# Reading a minibinder interface on an ArsR family regulator

The target, a bacterial ArsR family transcriptional regulator: METEENIERASRALKAMSHPLRLRILCTLGNKEVNVQDIVECVGTSQSNISQHLAILRDKGILASRKDANRVFYRVSDARTLRLIHMMQEVFCTAP

The starting 92-residue minibinder: SDREFGIAILRELKQTLEELEESDEDTEEELEETAATIYIAIAAILLVAKEDEEIQSKAREAAAAAKKDTGKKALKKIIKILIKLIKKILAQ

In silico complex, binder last:
């Protein structure tokens, strides 16, 4: 049960992360909760494009969203995926 | 549990990397997806094999190479290295 769940979760995470734009979104988020506008600013493509990829990541269970007034915030909701993201940030990302 | 997740990731990645090694891909989009797979594989290797200094060193060398050159030949050389490292991890 846990082993099969881990395999299924791993497969979803790999598919979600195997896109250059989605990988940049995940690195932007890291362990933070970020509103859509700030994600757009960091990644540098249209809000429409970013929103599409955020929905894909949420639908795959990688991100969770939360509304606060007129803003939508996203965060990485899976702890194991978050550890992969942290390692990728350490190795490939130079920004604080 | 974290190790089980990491091993599952590495098994899936090994299969994908072997397919990419055999592919003669030439589109920019396909090369970008290949690079993304390489980045994920390196991160997974580093997380799973934390206590193996040789694997850590080789994976970080592969990371440095991937940052410098994203050409098709460079990526395939990196893929060969990563497949070898994954095989060593899975054999343990």
């Amino acid at each position: 049960m846990e082993t099969e769940e881990n395999i299924e979760r791993a497969s979803r995470a790999l598919k979600a992360m195997s896109h250059p734009l989605r990988l940049r979104i995940l690195c932007t988020l890291g362990n933070k909760e970020v509103n859509v506008q700030d994600i757009v600013e960091c990644v540098g493509t249209s809000q429409s494009n970013i929103s599409q990829h955020l929905a894909i990541l949420r639908d795959k269970g990688i991100l969770a969203s939360r509304k606060d007034a007129n803003r939508v915030f996203y965060r990485v909701s899976d702890a194991r995926t978050l550890r992969l993201i942290h390692m990728m940030q350490e190795v490939f990302c130079t920004a604080p | 549990s974290d190790r089980e997740f990491g091993i599952a990731i590495l098994r899936e990645l090994k299969q994908t990397l072997e397919e990419l090694e055999e592919s003669d891909e030439d589109t920019e989009e396909e090369l970008e997806e290949t690079a993304a797979t390489i980045y994920i594989a390196i991160a997974a290797i580093l997380l799973v094999a934390k206590e193996d200094e040789e694997i850590q060193s080789k994976a970080r060398e592969a990371a440095a190479a991937a940052k410098k050159d994203t050409g098709k030949k460079a990526l395939k050389k990196i893929i060969k290295i990563l497949i070898k490292l994954i095989k060593k991890i899975l054999a343990q």

The target's site combines hydrophobic helical residues (Leu14, Met17, Leu23, Leu84, Met87, Met88, Val91, Phe92) with a loop at Ser18 and His19 and charges at Arg80, Arg83 and Glu90. All structures and binding outcomes here come from computation, not experiment.

Each step alters the template, the best design so far, which changes only when stated. Substituted residues and those making contacts are the binder's; the partners they touch are the target's.

## Step 1

Tyr39 packs against Leu23 and Phe92, and Ala43 against Met87 and Met88, both from binder helix 2. What follows from Tyr39 to Ile with Ala43 to His?

Prediction: The variant is expected to be a far weaker binder, and no reliable complex emerges. A bulky, polar histidine may crowd the methionines, though Ile39 could share the blame.

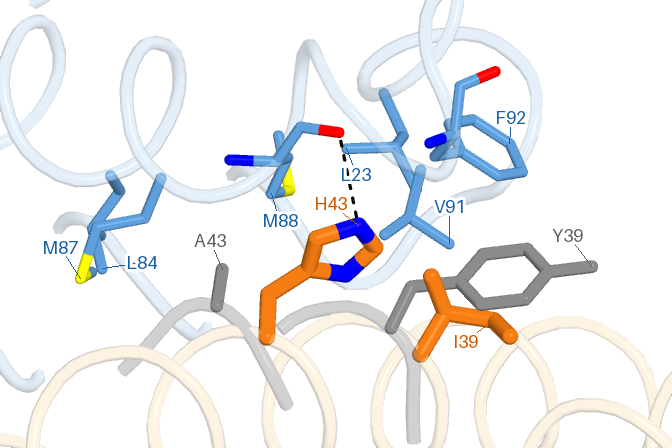
Ala43 to His and Tyr39 to Ile near target Leu23, Met87, Met88 and Phe92, with old side chains gray, new ones orange and target residues blue. Only one of the repeated predictions is pictured each time, with dashes for its possible hydrogen bonds; the text goes by what most predictions agree on, which may be fewer bonds.

## Step 2

Glu32, in helix 2, rests on Pro20, and Tyr39 on Leu23 and Phe92. How do Glu32 to Gly and Tyr39 to Met fare?

Prediction: This is a better predicted binder and becomes the template. Gly32 only grazes Pro20, while Met39 keeps both partners. A flexible chain may fit them better than a ring, but either substitution could be responsible.

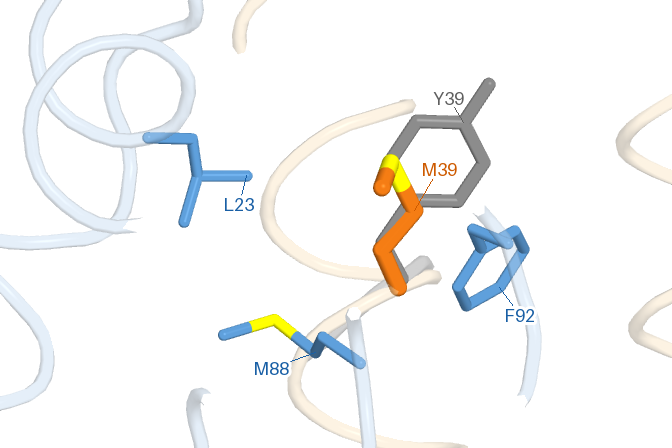
Tyr39 to Met beside target Leu23, Met88 and Phe92.

## Step 3

Ile40, in helix 2, contacts Met17 and Ser18; Arg60, in helix 3, forms a salt bridge with Glu90. What about Ile40 to Val with Arg60 to Tyr?

Prediction: Predicted binding is essentially unchanged. Val40 retains Met17, Tyr60 lies against Val91, and binder Ile9 and Glu12 lose Leu14. The salt bridge seems dispensable, or new packing offsets its loss.

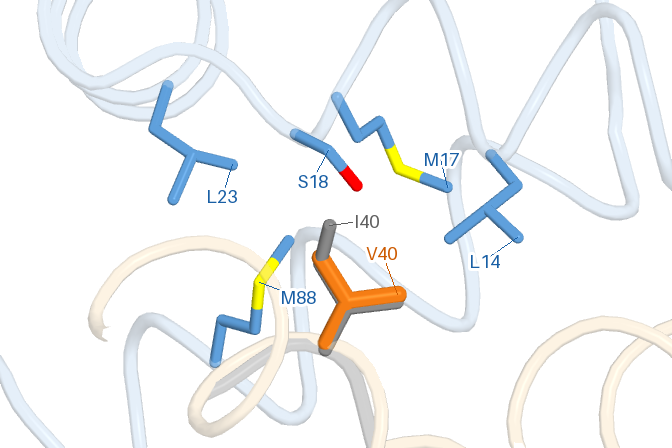
Ile40 to Val near target Met17 and Ser18.

## Step 4

Ile9, in helix 1, touches Ala10 and Leu14, and Ile40 touches Met17 and Ser18. What do Ile9 to Leu and Ile40 to Tyr do?

Prediction: The predicted effect is negative. Tyr40 hydrogen-bonds to the Met17 backbone and reaches Leu23, Leu84 and Met88, but Leu9 and binder Glu12 lose Leu14. The ring may wedge helix 1 out of position.

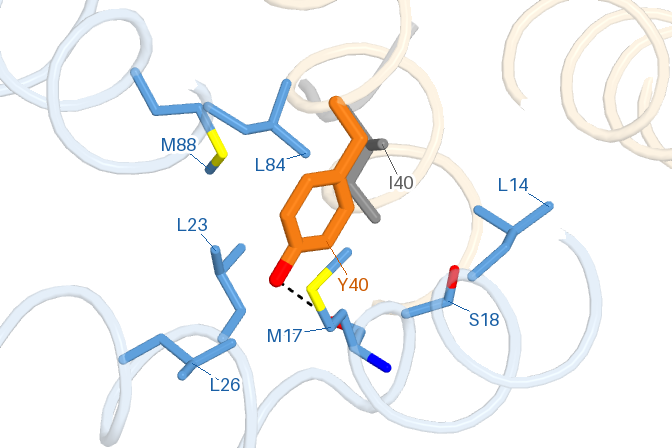
Ile40 to Tyr among target Met17, Leu23, Leu84 and Met88.

## Step 5

Glu12, in helix 1, lies against Leu14, and Leu46, in helix 2, against Met87. How does the design respond to Glu12 to Asn and Leu46 to Val?

Prediction: It is a poorer predicted binder. Asn12 adds a hydrogen bond to Ser11, but Val46 trades Met87 for Val91, and binder Asp2 loses a salt bridge to Arg80. Valine may be too short to cover the methionine.

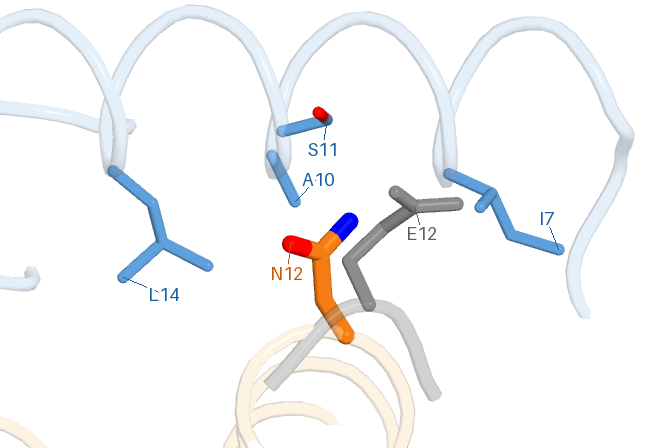
Glu12 to Asn beside target Ser11 and Leu14.

## Step 6

Ile9 meets Ala10 and Leu14, while Ile40 meets Met17 and Ser18. What happens with Ile9 to Val and Ile40 to Val?

Prediction: Expected binding stays about level. Val9 keeps only Ala10, and Val40 touches Met17 and Leu23. Both positions appear to tolerate a slightly smaller branched hydrophobe.

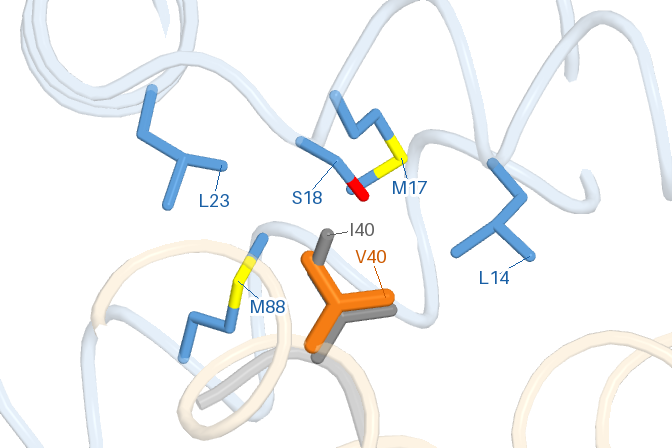
Ile40 to Val near target Met17 and Leu23.

## Step 7

Along helix 2, Ala36 sits against Ser18 and Leu23, and Ala43 against Met87 and Met88. What comes of Ala36 to Leu with Ala43 to Leu?

Prediction: The pair is predicted to impair binding severely, leaving no trustworthy docked arrangement. One or both alanines probably mark a close approach with little room for leucine.

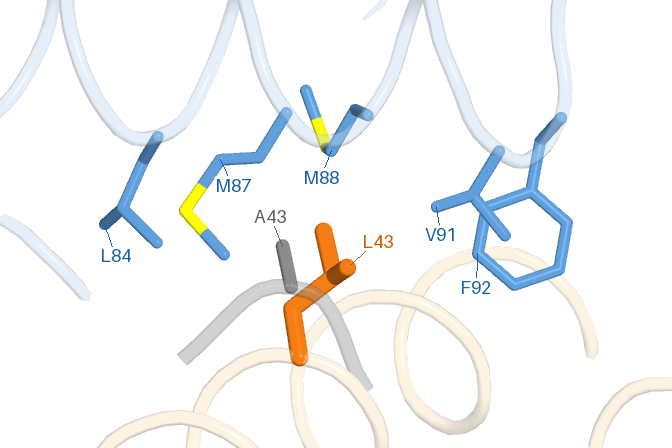
Ala43 to Leu facing target Met87 and Met88.

## Step 8

Ile9 packs against Ala10 and Leu14, and Ala36 against Ser18 and Leu23. What is the effect of Ile9 to Glu and Ala36 to Tyr?

Prediction: The result is a much poorer predicted binder. Glu9 keeps the same partners, Tyr36 contacts Pro20 and Leu23, and the bridge from binder Asp2 to Arg80 disappears. Charge on a hydrophobic patch and bulk beside the loop are both plausible costs.

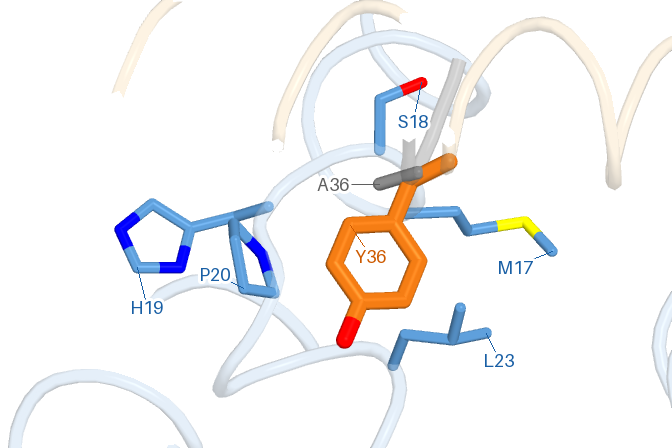
Ala36 to Tyr near target Ser18, Pro20 and Leu23.

## Step 9

Phe5, in helix 1, covers Arg9, Ala10 and Arg80; Ile40 contacts Met17 and Ser18. Where do Phe5 to Thr and Ile40 to Phe lead?

Prediction: The predicted effect is strongly negative. Thr5 only brushes Ala10 and Arg80, while Phe40 adds Leu14, Leu23 and Met88. Lost packing at position 5 may be the cause, or a ring at 40 may again be too large.

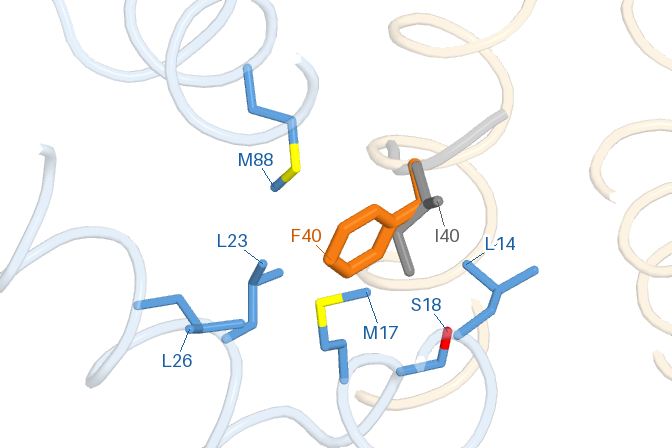
Ile40 to Phe among target Leu14, Met17, Leu23 and Met88.

## Step 10

Ser1, at the binder's N-terminus, skims Arg80, and Gly32 skims Pro20. How do Ser1 to Asp and Gly32 to Val compare with the template?

Prediction: A weaker binder is expected. Asp1 forms no salt bridge with Arg80, and Val32 now presses on Pro20. That spot may prefer no side chain, although neither substitution is tested alone.

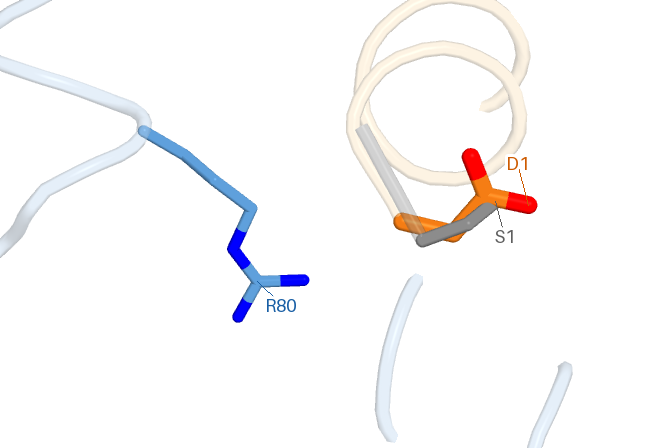
Ser1 to Asp near target Arg80.

## Step 11

Glu12 leans on Leu14, while Ala44, in helix 2, scarcely reaches Leu84. What results from Glu12 to Ala and Ala44 to Ser?

Prediction: These substitutions are predicted to improve binding, and both enter the template. Ala12 packs against Ser11, Ser44 stays marginal, and binder Phe5 leaves Arg9 and Ala10. Removing a long acidic chain beside Leu14 may let helix 1 settle, though Ser44 could contribute.

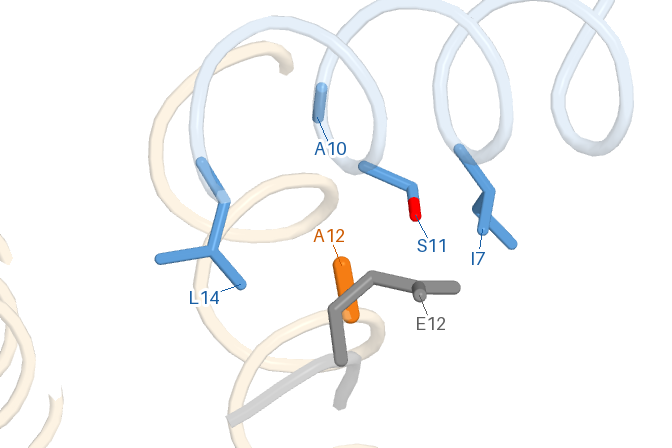
Glu12 to Ala beside target Ser11 and Leu14.

## Step 12

Met39 lies against Leu23 and Phe92. What does Met39 to Lys do on its own?

Prediction: The variant is expected to be a stronger binder and becomes the template. Lys39 keeps both partners, perhaps packing with its hydrocarbon stem while its charge reaches water. Helix 1 also rearranges its contacts: binder Ser1 gains a backbone hydrogen bond to Arg80 and binder Glu4 hydrogen-bonds to Asn6, while binder Ala8 and Ile9 lose some packing.

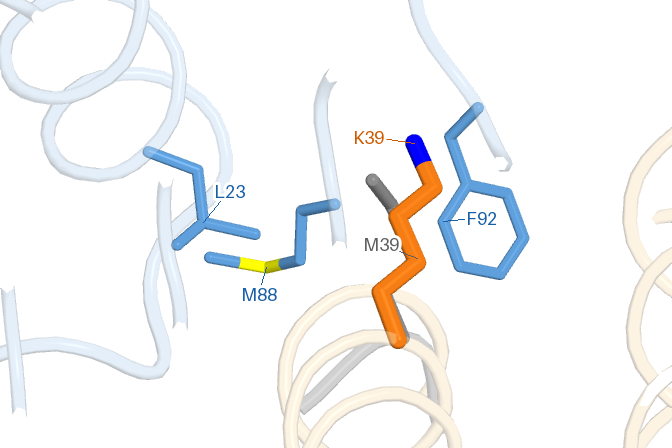
Met39 to Lys beside target Leu23, Met88 and Phe92.

## Step 13

Glu33, in helix 2, rests against His19. How does Glu33 to Gln fare?

Prediction: The predicted effect is neutral. Gln33 only brushes Ser18, His19 and Pro20, suggesting that the charge matters little here.

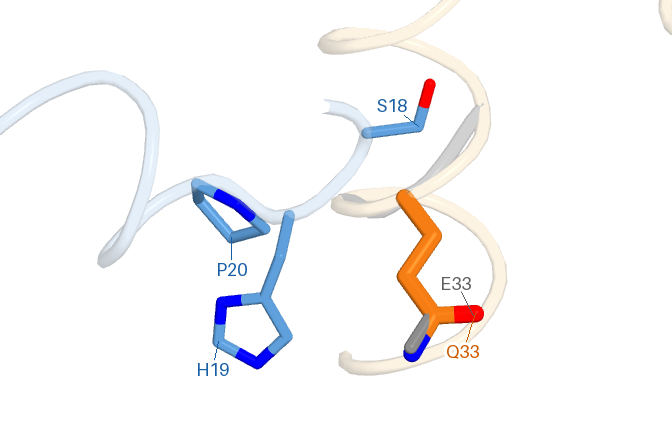
Glu33 to Gln near target Ser18, His19 and Pro20.

## Step 14

Ala12 now just grazes Leu14, and Ala43 contacts Met87. What follows from Ala12 to Val and Ala43 to Ile?

Prediction: This is a poorer predicted binder. Val12 touches Ser11, Leu14 and Lys15, and Ile43 spans Leu84, Met87, Met88, Val91 and Phe92. Yet binder Ser1 loses Arg80, Phe5 loses Met17 and Arg11 loses Ile7, so the added bulk may prop the surfaces apart.

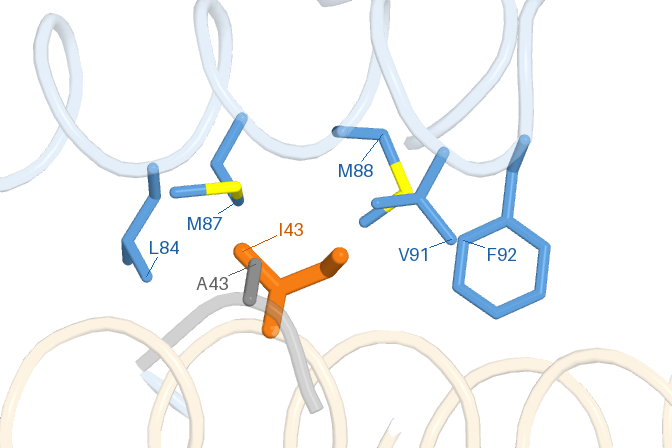
Ala43 to Ile among target Leu84, Met87, Met88, Val91 and Phe92.

## Step 15

Asp2, in helix 1, pairs with Arg80; Leu47, in helix 2, packs against Arg83, Leu84 and Met87. What about Asp2 to Glu with Leu47 to Glu?

Prediction: Modelled binding hardly moves. Both glutamates form salt bridges with Arg83, perhaps compensating for the lost Arg80 bridge and hydrophobic packing.

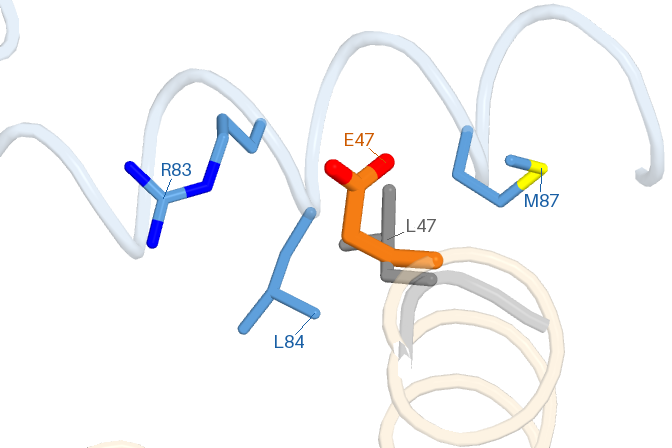
Leu47 to Glu near target Arg83, Leu84 and Met87.

## Step 16

Glu4, in helix 1, hydrogen-bonds to Asn6 and touches Ile7; Ile40 now contacts Leu14, Met17 and Leu23. What do Glu4 to Lys and Ile40 to Arg bring?

Prediction: A far weaker binder is expected, with no dependable placement on the target. Burying arginine among hydrophobic residues is a likely cause, though the charge reversal at position 4 may add to it.

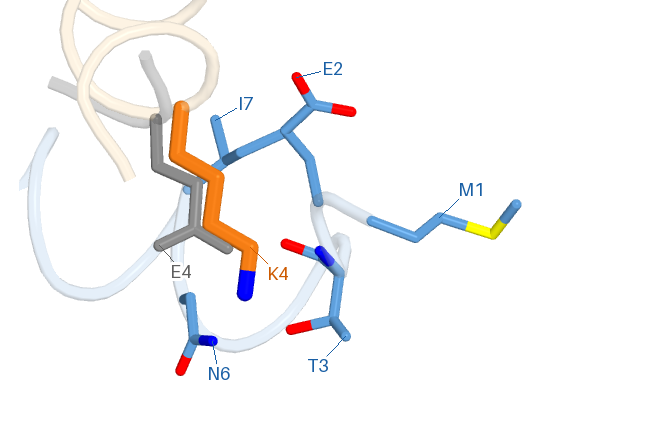
Glu4 to Lys, overlaid on the template's pose, near target Glu2, Asn6 and Ile7.

## Step 17

Ala12 lightly touches Leu14, and Leu46 covers Met87. What comes of Ala12 to Phe and Leu46 to Lys?

Prediction: The combination is predicted to impair binding. Phe12 reaches Leu14, Lys15 and Ser18, and Lys46 meets Met87 and Val91, but binder Phe5 loses Met17 and Ile40 loses Leu14. The ring may displace its neighbours, or the charge may suit Met87 poorly.

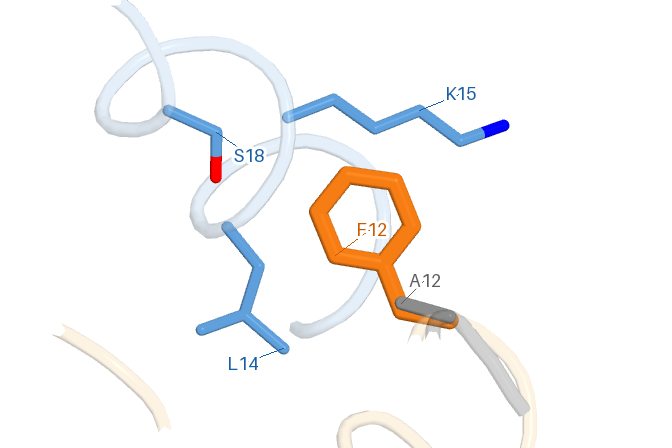
Ala12 to Phe beside target Leu14, Lys15 and Ser18.

## Step 18

Binder Ile7, in helix 1, touches target Ile7, and Glu33 touches His19. What happens with Ile7 to Pro and Glu33 to Gln?

Prediction: The predicted effect is negative. Both contacts survive, but binder Phe5 loses Leu14 and Met17, and Arg11 loses target Ile7. Since Gln33 alone is neutral, proline is the likelier cause, probably by distorting helix 1.

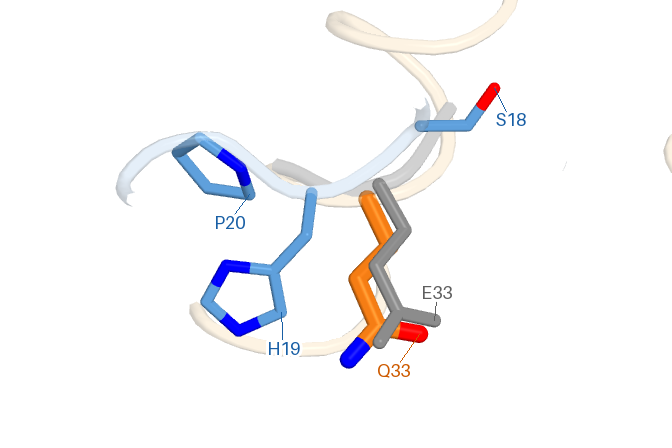
Glu33 to Gln near target Ser18, His19 and Pro20.

## Step 19

Glu33 contacts His19, and Thr37, also in helix 2, hydrogen-bonds to Ser18. How do Glu33 to Thr and Thr37 to Leu fare?

Prediction: Expected binding is much the same. Thr33 skims Ser18 and Pro20, while Leu37 packs against Leu14, possibly making up for the lost hydrogen bond.

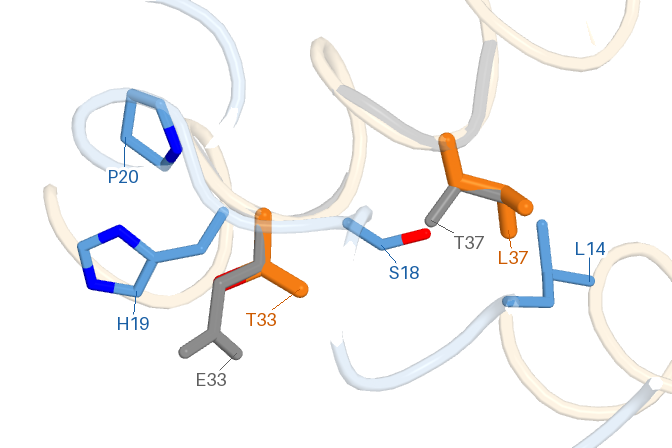
Glu33 to Thr and Thr37 to Leu near target Leu14, Ser18, His19 and Pro20.

## What this target wants from a binder

The best design comes from step 12 and carries Glu12 to Ala, Glu32 to Gly, Tyr39 to Lys and Ala44 to Ser. It is a far better predicted binder than the start, with a confidently modelled interface.

Its sequence: SDREFGIAILRALKQTLEELEESDEDTEEELGETAATIKIAIASILLVAKEDEEIQSKAREAAAAAKKDTGKKALKKIIKILIKLIKKILAQ

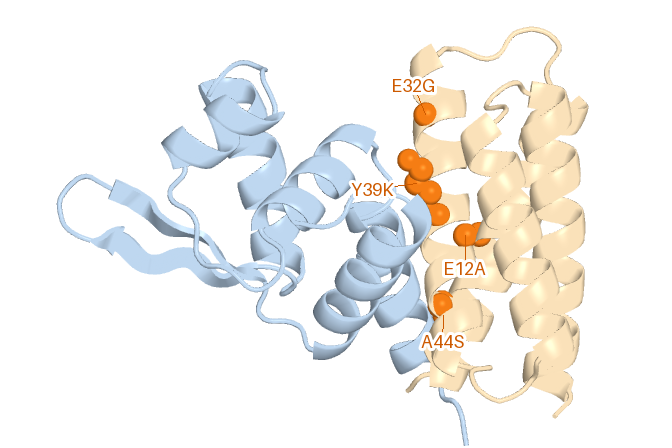
The final complex, with the target pale blue, the binder pale orange and side chains that differ from the start as orange spheres.

Binder helix 2 carries the centre of the interface. The predictions favor alanine at 36 and 43, isoleucine or valine at 40 against Met17, leucine at 46 over Met87, and an unbranched chain at 39, best of all lysine, against Leu23 and Phe92. They also favor little bulk at 12 and 32.

In helix 1, the favored design has Phe5 on Leu14, Met17, Arg80 and Leu84, Ile9 on Leu14, and Asp2 paired with Arg80. Helix 3 adds Ala63 and Lys67 against Phe92, neither of them varied. Positions 33, 37, 47 and 60 appear more forgiving.

The predictions disfavor larger residues at 12, 36 and 43, rings or charge at 40, and proline in helix 1, although most of this evidence comes from paired substitutions. On this target, they favor a close fit over bigger side chains that simply touch more.